Researcher: The site is a mostly helical surface where greasy side chains lie among charged ones, most of them acidic. A binder has to cover the nonpolar part without stranding charges away from water. The target is a toxin from Acetobacteraceae, possibly a single domain of it, and the binder is a nanobody.

The target sequence is: MKQLVFSPAAKNDLLNIWDYGADNFGEDAADRYHDEIMDIMERVAAGVYQGRDASHIRAGYLKYNLRREVAFYRESDDRIEVIRILGGAMDHARHL

The starting nanobody is: QVQLQESGGGSVQAGGSLRLSCVASGSDFVFDIMDWYRQAPGKQRELVAGITSEGRIKYGDFVKGRFTISRDNAKNTVYLQMDSLKPEDTAVYYCAARDLARPRSRGLYWGHGTQVTVSS

Modelled complex:
């Protein structure tokens, strides 16, 4: 299983996602969605889930669709590094 | 290993003040969320105040402006200034810290608690 790490920007993305959920649906719902994101990303790090190529947006990037966001990451032999977690309707190239 | 240590609890008369501190050790990173909870005998644990690493604050309804949460990210410390204390505030006060880069089961840490006793 590769090590799952989050960039400073991705940690801020996670916090903003949590805050939105808490404000709109309550903290229990925000916690459940946060755990769902972590479960998905841990499955990516384990090789159970495969991301799609996102090199057309940024060279060397992969992406995985979440419920409402897209996780952008890089993969090395021992790491999955999540760079950003962006809203699905955003212009991703402008925010990477 | 991450450890949270509360301090500043004690006994005061109604109308008095206390300042609680909670220091997180064993971590090289800033926690995304730091909270104060309390639990009185026979009651469920309840949120007193929470503060994010970016300074967003929440208070429990019972606080009504009497308590102020703050944090010092460089010291990995969260504070709770408690003013105008009432006997109803008597409880064990717990610090909690959350790392959102981990699932809740591995990213939520609790302190051991500090007793606050307010006599009439």
């Amino acid at each position: 299983m590769k090590q799952l790490v989050f960039s400073p920007a991705a940690k801020n993305d996670l916090l903003n996602i949590w805050d939105y959920g808490a404000d709109n649906f309550g903290e229990d719902a925000a916690d459940r969605y946060h755990d769902e994101i972590m479960d998905i990303m841990e499955r990516v790090a384990a090789g159970v889930y495969q991301g799609r190529d996102a090199s057309h947006i940024r060279a060397g990037y992969l992406k995985y669709n979440l419920r409402r966001e897209v996780a952008f990451y890089r993969e090395s032999d021992d790491r999955i590094e999540v760079i950003r977690i962006l809203g699905g309707a955003m212009d991703h190239a402008r925010h990477l | 290993q991450v450890q949270l240590q509360e301090s500043g609890g004690g006994s005061v008369q109604a109308g008095g003040s206390l300042r609680l501190s909670c220091v997180a050790s064993g971590s090289d990173f800033v926690f995304d969320i730091m909270d104060w909870y309390r639990q009185a005998p026979g009651k469920q644990r309840e949120l007193v105040a929470g503060i994010t690493s970016e300074g967003r604050i929440k208070y429990g309804d019972f606080v009504k402006g009497r308590f102020t949460i703050s944090r010092d990210n460089a010291k990995n410390t969260v504070y709770l200034q408690m003013d105008s204390l009432k006997p109803e505030d008597t409880a064990v006060y717990y610090c909690a810290a959350r790392d959102l880069a981990r699932p809740r089961s591995r990213g939520l840490y609790w302190g051991h608690g500090t007793q606050v006793t307010v006599s009439s």

Modeller: Every structure and binding effect here is computed, and none is measured. Numbering runs sequentially along each chain, not by an antibody scheme. Each step is compared with the running best, which at first is the starting design.

Researcher: What does R to Y at position 98, in the binder's CDR3, do?

Modeller: It is predicted to impair binding. R98 forms a salt bridge with target D31, whereas tyrosine finds no steady partner. Binder D32 gains contact with target K11, but binder D99 loses its bridge to that lysine and binder T52 leaves target L15. The lost charge pairing probably contributes. R98 stays.

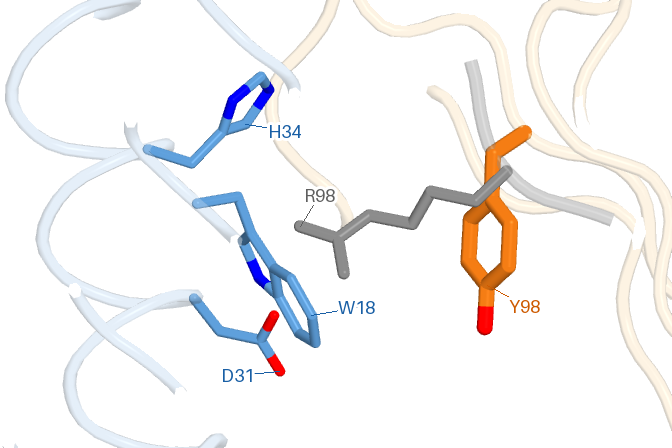
R to Y at position 98, with the old side chain gray, the new one orange, and target W18, D31 and H34 blue. In every panel, a dashed line is a polar contact in that particular model; the text counts only contacts that most of the models share.

Researcher: And K to R at position 58, in CDR2?

Modeller: This replacement is predicted to improve binding. The lysine pairs with target E27, while the arginine lies against target W18 and bridges to D19 and D23. Its broad, flat charged group may suit an aromatic ring bordered by acids. R58 enters the running best.

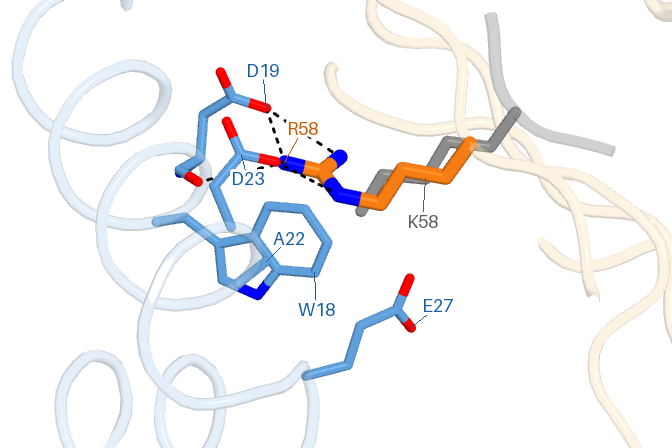
K to R at position 58, with target W18, D19, A22, D23 and E27.

Researcher: In the same loop, how does E to Q at position 54 fare?

Modeller: It is predicted to be beneficial, and Q54 is carried forward. Both side chains hydrogen-bond to target N12 and rest against L15, and binder R58 loses its bridge to target D19, so the contacts don't explain the gain. Possibly it helps to shed a negative charge near an acidic surface while keeping the same shape.

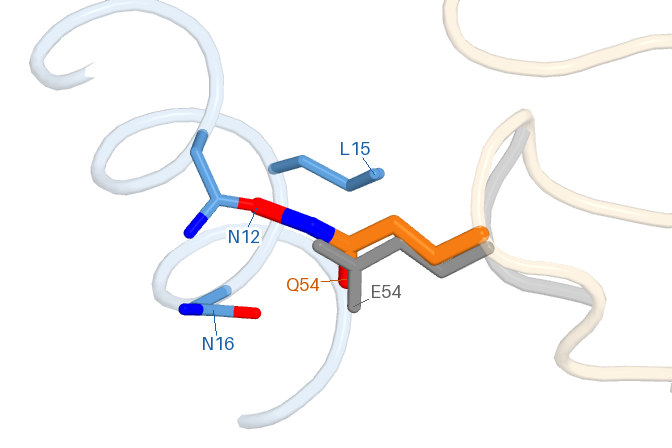
E to Q at position 54, with target N12, L15 and N16.

Researcher: What about L to V at position 100, in CDR3?

Modeller: The prediction is that it greatly impairs binding. L100 nestles among target L14, L15, W18 and H34, with a backbone hydrogen bond to H34. Valine keeps that bond, but its side chain reaches only L14. Being shorter, it seems to leave the hydrophobic patch underfilled. L100 stays.

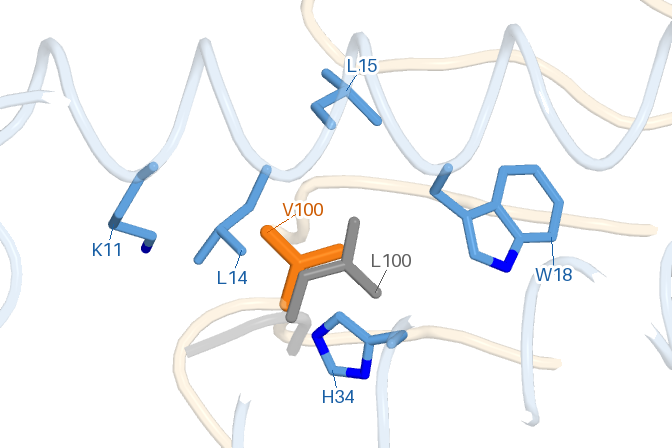
L to V at position 100, with target K11, L14, L15, W18 and H34.

Researcher: And L to W at position 100?

Modeller: Tryptophan is predicted to be severely damaging and is not kept. The complex no longer has a reliable modelled arrangement, so no new contacts can be described. The rigid double ring may be too bulky for the space leucine occupies.

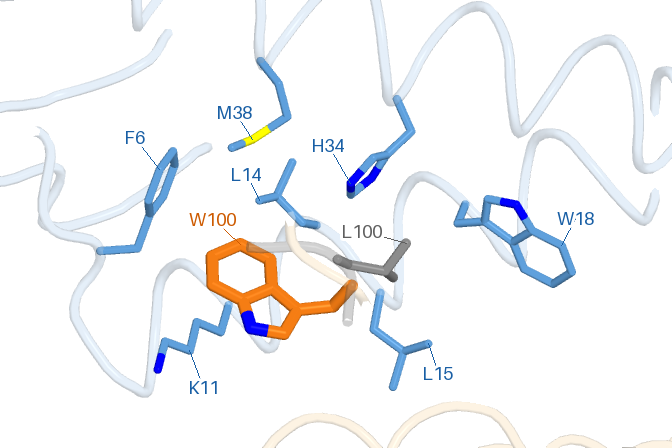
L to W at position 100, with target F6, K11, L14, L15, W18, H34 and M38.

Researcher: How about L to Y at position 100?

Modeller: That is predicted to be strongly deleterious, so leucine remains. Again the binder's placement is uncertain. A flat ring with a polar tip is presumably a poor substitute for a branched aliphatic side chain between target L14, L15 and W18.

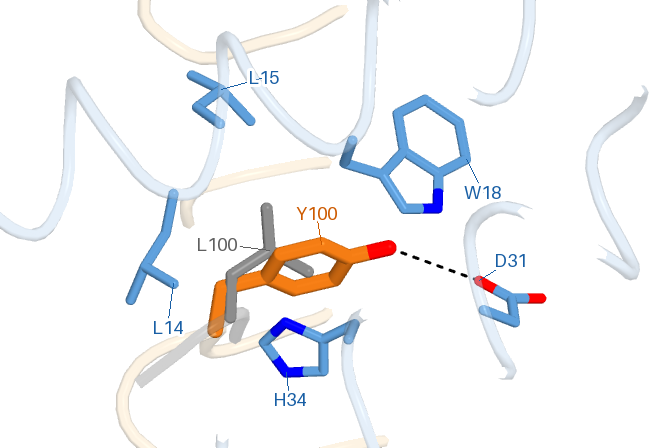
L to Y at position 100, with target L14, L15, W18, D31 and H34.

Researcher: What happens with R to I at position 98?

Modeller: Isoleucine is predicted to be damaging, and R98 is retained. In the running best, the arginine bridges to target D31 and hydrogen-bonds to H34. Isoleucine, like tyrosine, makes no lasting contact with the target, which suggests that this position needs reach and positive charge.

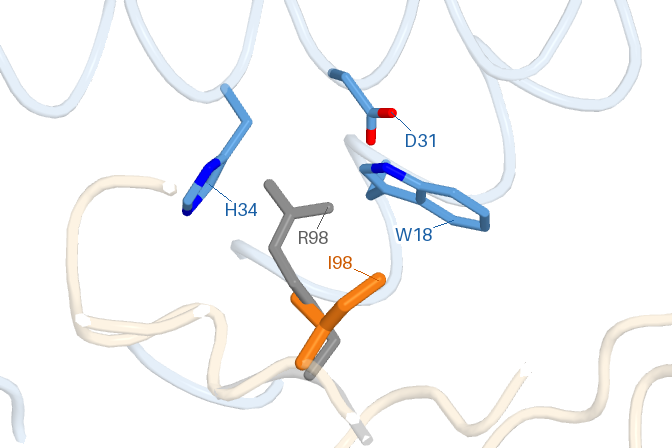
R to I at position 98, with target W18, D31 and H34.

Researcher: And L to R at position 100?

Modeller: It is predicted to impair binding severely, and the running best is unchanged. No dependable binding geometry emerges. Although target D31 is nearby, leucine's contacts are largely nonpolar, and burying a charged group in their midst is likely to be costly.

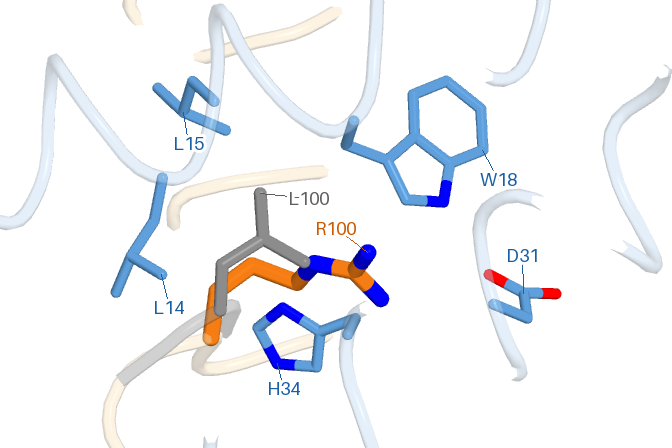
L to R at position 100, with target L14, L15, W18, D31 and H34.

Researcher: Next door in CDR3, what does A to F at position 101 do?

Modeller: This one is predicted to be highly deleterious. Alanine sits against target K11. Phenylalanine also reaches L14 and L15, but the binder shifts on the target. Binder F31 gains contact with K11 and binder R98 pairs with target E27, while binder D32 loses its bridge to K11 and binder T52 and Q54 leave L15. The ring appears to win its contacts by displacing others. A101 stays.

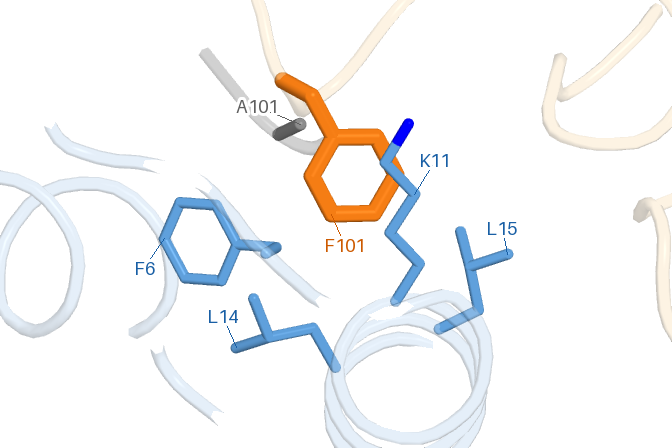
A to F at position 101, with target F6, K11, L14 and L15.

Researcher: What about L to G at position 100?

Modeller: Glycine is predicted to be very damaging and is set aside. The backbone bond to target H34 survives, and binder R102 adds its own, but leucine's nonpolar contacts vanish. Binder D32 and D99 also lose their bridges to target K11. Together with the other replacements here, this suggests that leucine's size and shape matter, and that backbone bonding cannot make up for them.

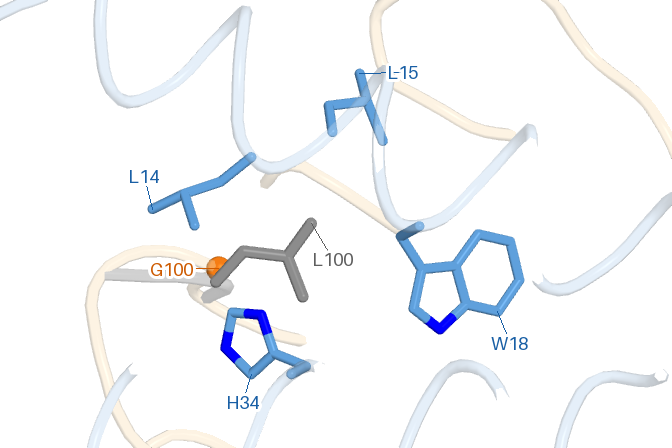
L to G at position 100, with target L14, L15, W18 and H34.

Researcher: In CDR2, how does R to L at position 58 fare?

Modeller: It is predicted to impair binding, so R58 remains. In the running best, the arginine now lies against target W18 and pairs with E27. Leucine only grazes E27 and cannot form a salt bridge. A long, positive side chain seems a better match for this acidic edge.

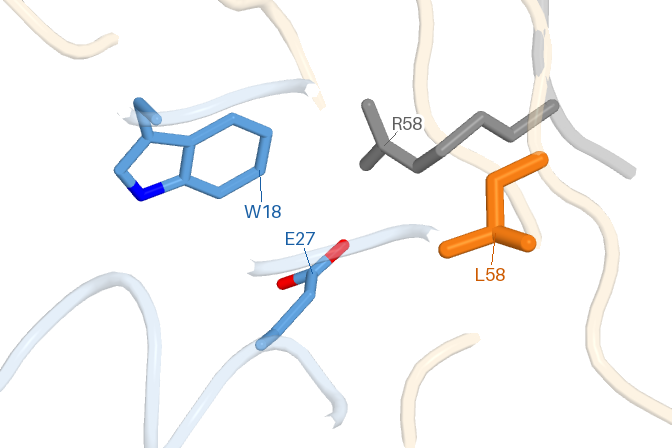
R to L at position 58, with target W18 and E27.

Researcher: And R to Y at position 104, in CDR3?

Modeller: The replacement is predicted to be neutral. Arginine rests against target D31, forms a salt bridge with it and makes a backbone hydrogen bond to D35. Tyrosine keeps everything but the bridge, so that charge pair appears dispensable, perhaps because binder R98 also serves D31. With no clear gain, R104 stays.

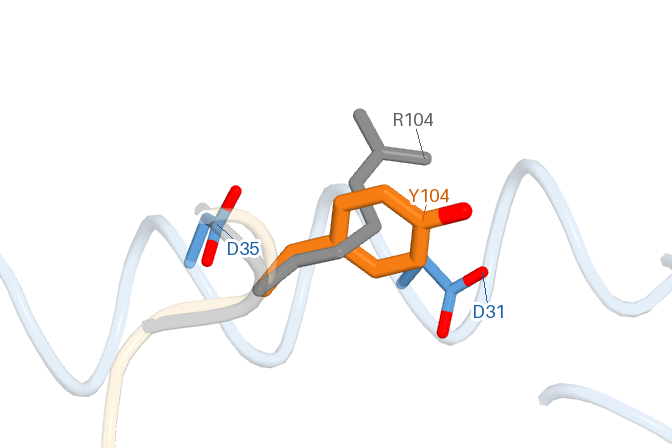
R to Y at position 104, with target D31 and D35.

Researcher: What does R to K at position 58 do, now that Q54 is present?

Modeller: Lysine is predicted to be tolerated, with little change, and the running best keeps R58. The bridge to target E27 persists while the W18 contact goes. The contacts don't explain why arginine's earlier advantage fails to reappear, though that comparison had glutamate at binder position 54. Positive charge looks like the more consistent requirement.

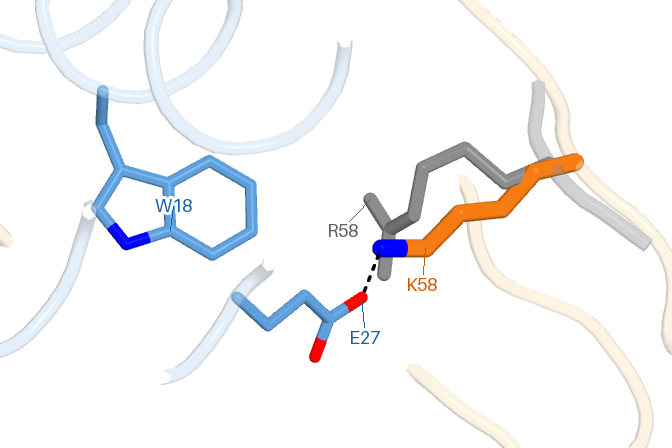
R to K at position 58, with target W18 and E27.

Researcher: How about P to K at position 103, in CDR3?

Modeller: It is predicted to leave binding about the same. Proline touches target M38. Lysine does too, and it also lies along D35 and bridges to D39. An exposed salt bridge competes with water, and losing proline may loosen the loop, either of which could explain the lack of gain. P103 is retained.

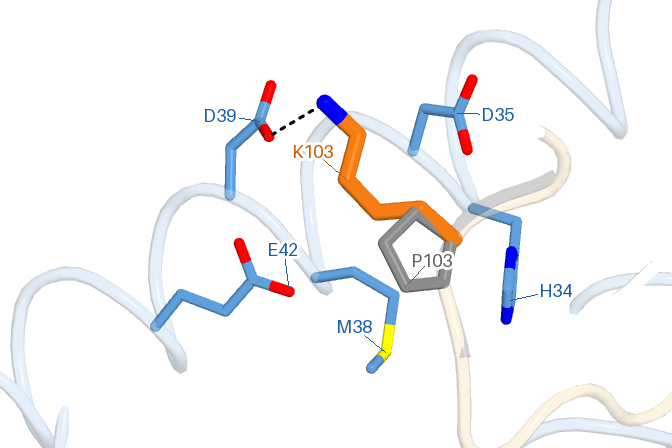
P to K at position 103, with target H34, D35, M38, D39 and E42.

Researcher: In CDR1, what about I to F at position 33?

Modeller: Phenylalanine is predicted to be advantageous, and F33 joins the running best. Both residues contact target L15 and W18, but the wider ring may cover them more fully. Elsewhere, binder V30 gains a backbone hydrogen bond to target K11, and binder Q54 bonds to target N16. Binder R58 and L100 lose contact with W18, and binder R104 loses its backbone bond to target D35. The benefit may therefore reflect this wider adjustment as well as the ring.

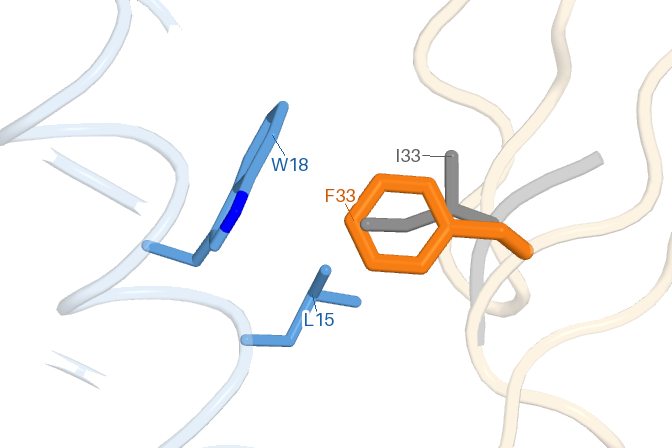
I to F at position 33, with target L15 and W18.

Researcher: And R to L at position 102, in CDR3?

Modeller: A neutral effect is predicted, and R102 stays. Either side chain merely brushes target H34 and M38, which probably explains the indifference. Binder R104 trades a salt bridge to target D35 for a backbone bond, and the hydrogen bonds just gained by binder V30 and Q54 disappear, so those may matter little.

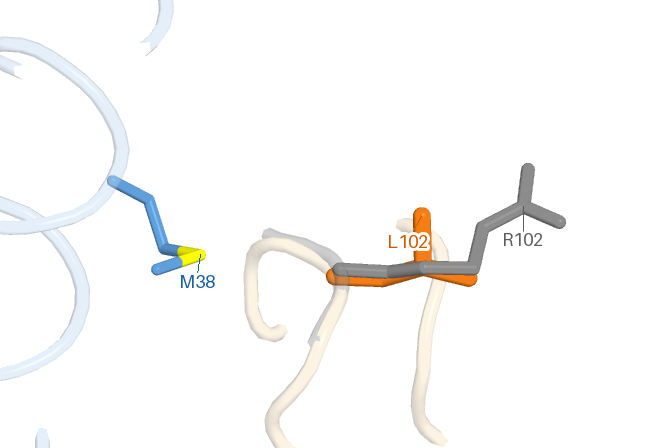
R to L at position 102, with target M38.

Researcher: What does V to I at position 30, in CDR1, do?

Modeller: It is predicted to be tolerated, without a clear gain, so V30 remains. Both residues hydrogen-bond to target K11 through the backbone, an interaction that has little use for a slightly longer side chain.

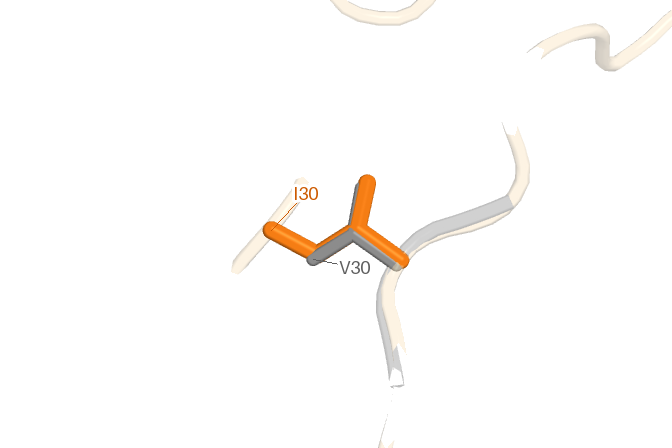
V to I at position 30, with no target residue close enough to be drawn.

Researcher: Which design is best overall?

Modeller: The one carrying K to R at position 58, E to Q at position 54 and I to F at position 33. It is predicted to bind far better than the starting design, and its interface is modelled with confidence.

Its sequence is: QVQLQESGGGSVQAGGSLRLSCVASGSDFVFDFMDWYRQAPGKQRELVAGITSQGRIRYGDFVKGRFTISRDNAKNTVYLQMDSLKPEDTAVYYCAARDLARPRSRGLYWGHGTQVTVSS

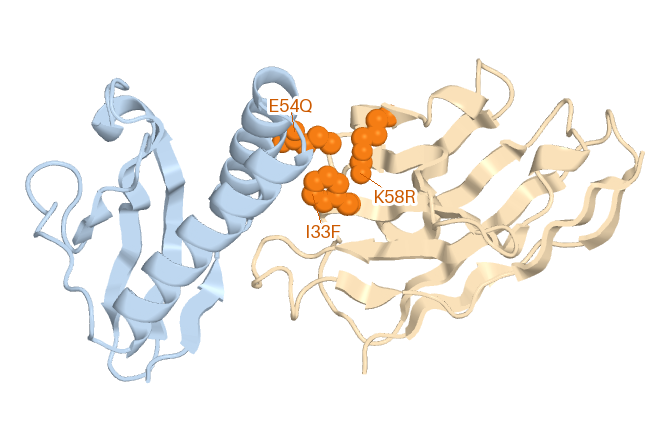
The whole final complex, with the target pale blue, the binder pale orange and the side chains that differ from the start as orange spheres.

Researcher: So what does this target want from a binder?

Modeller: The predictions favor a closely fitted nonpolar core. Binder L100 sits against target L14, L15 and H34, a small A101 lies by target F6 and K11, and an aromatic F33 covers target L15 and W18. Beside them, neutral Q54 is preferred to glutamate.

Around that core, they favor complementary charges: arginine at binder position 98 for target D31, and arginine or lysine at 58 for target E27. Binder D32 and D99 also pair with target K11, R56 with D19 and R106 with E42, though no step tests these directly. Binder positions 30, 102, 103 and 104 each accept the replacement tried.

The predictions argue against a smaller, aromatic or charged side chain at 100, a bulky ring at 101, and giving up the positive charge at 58 or 98. They favor preserving the fit of the core over simply adding contacts.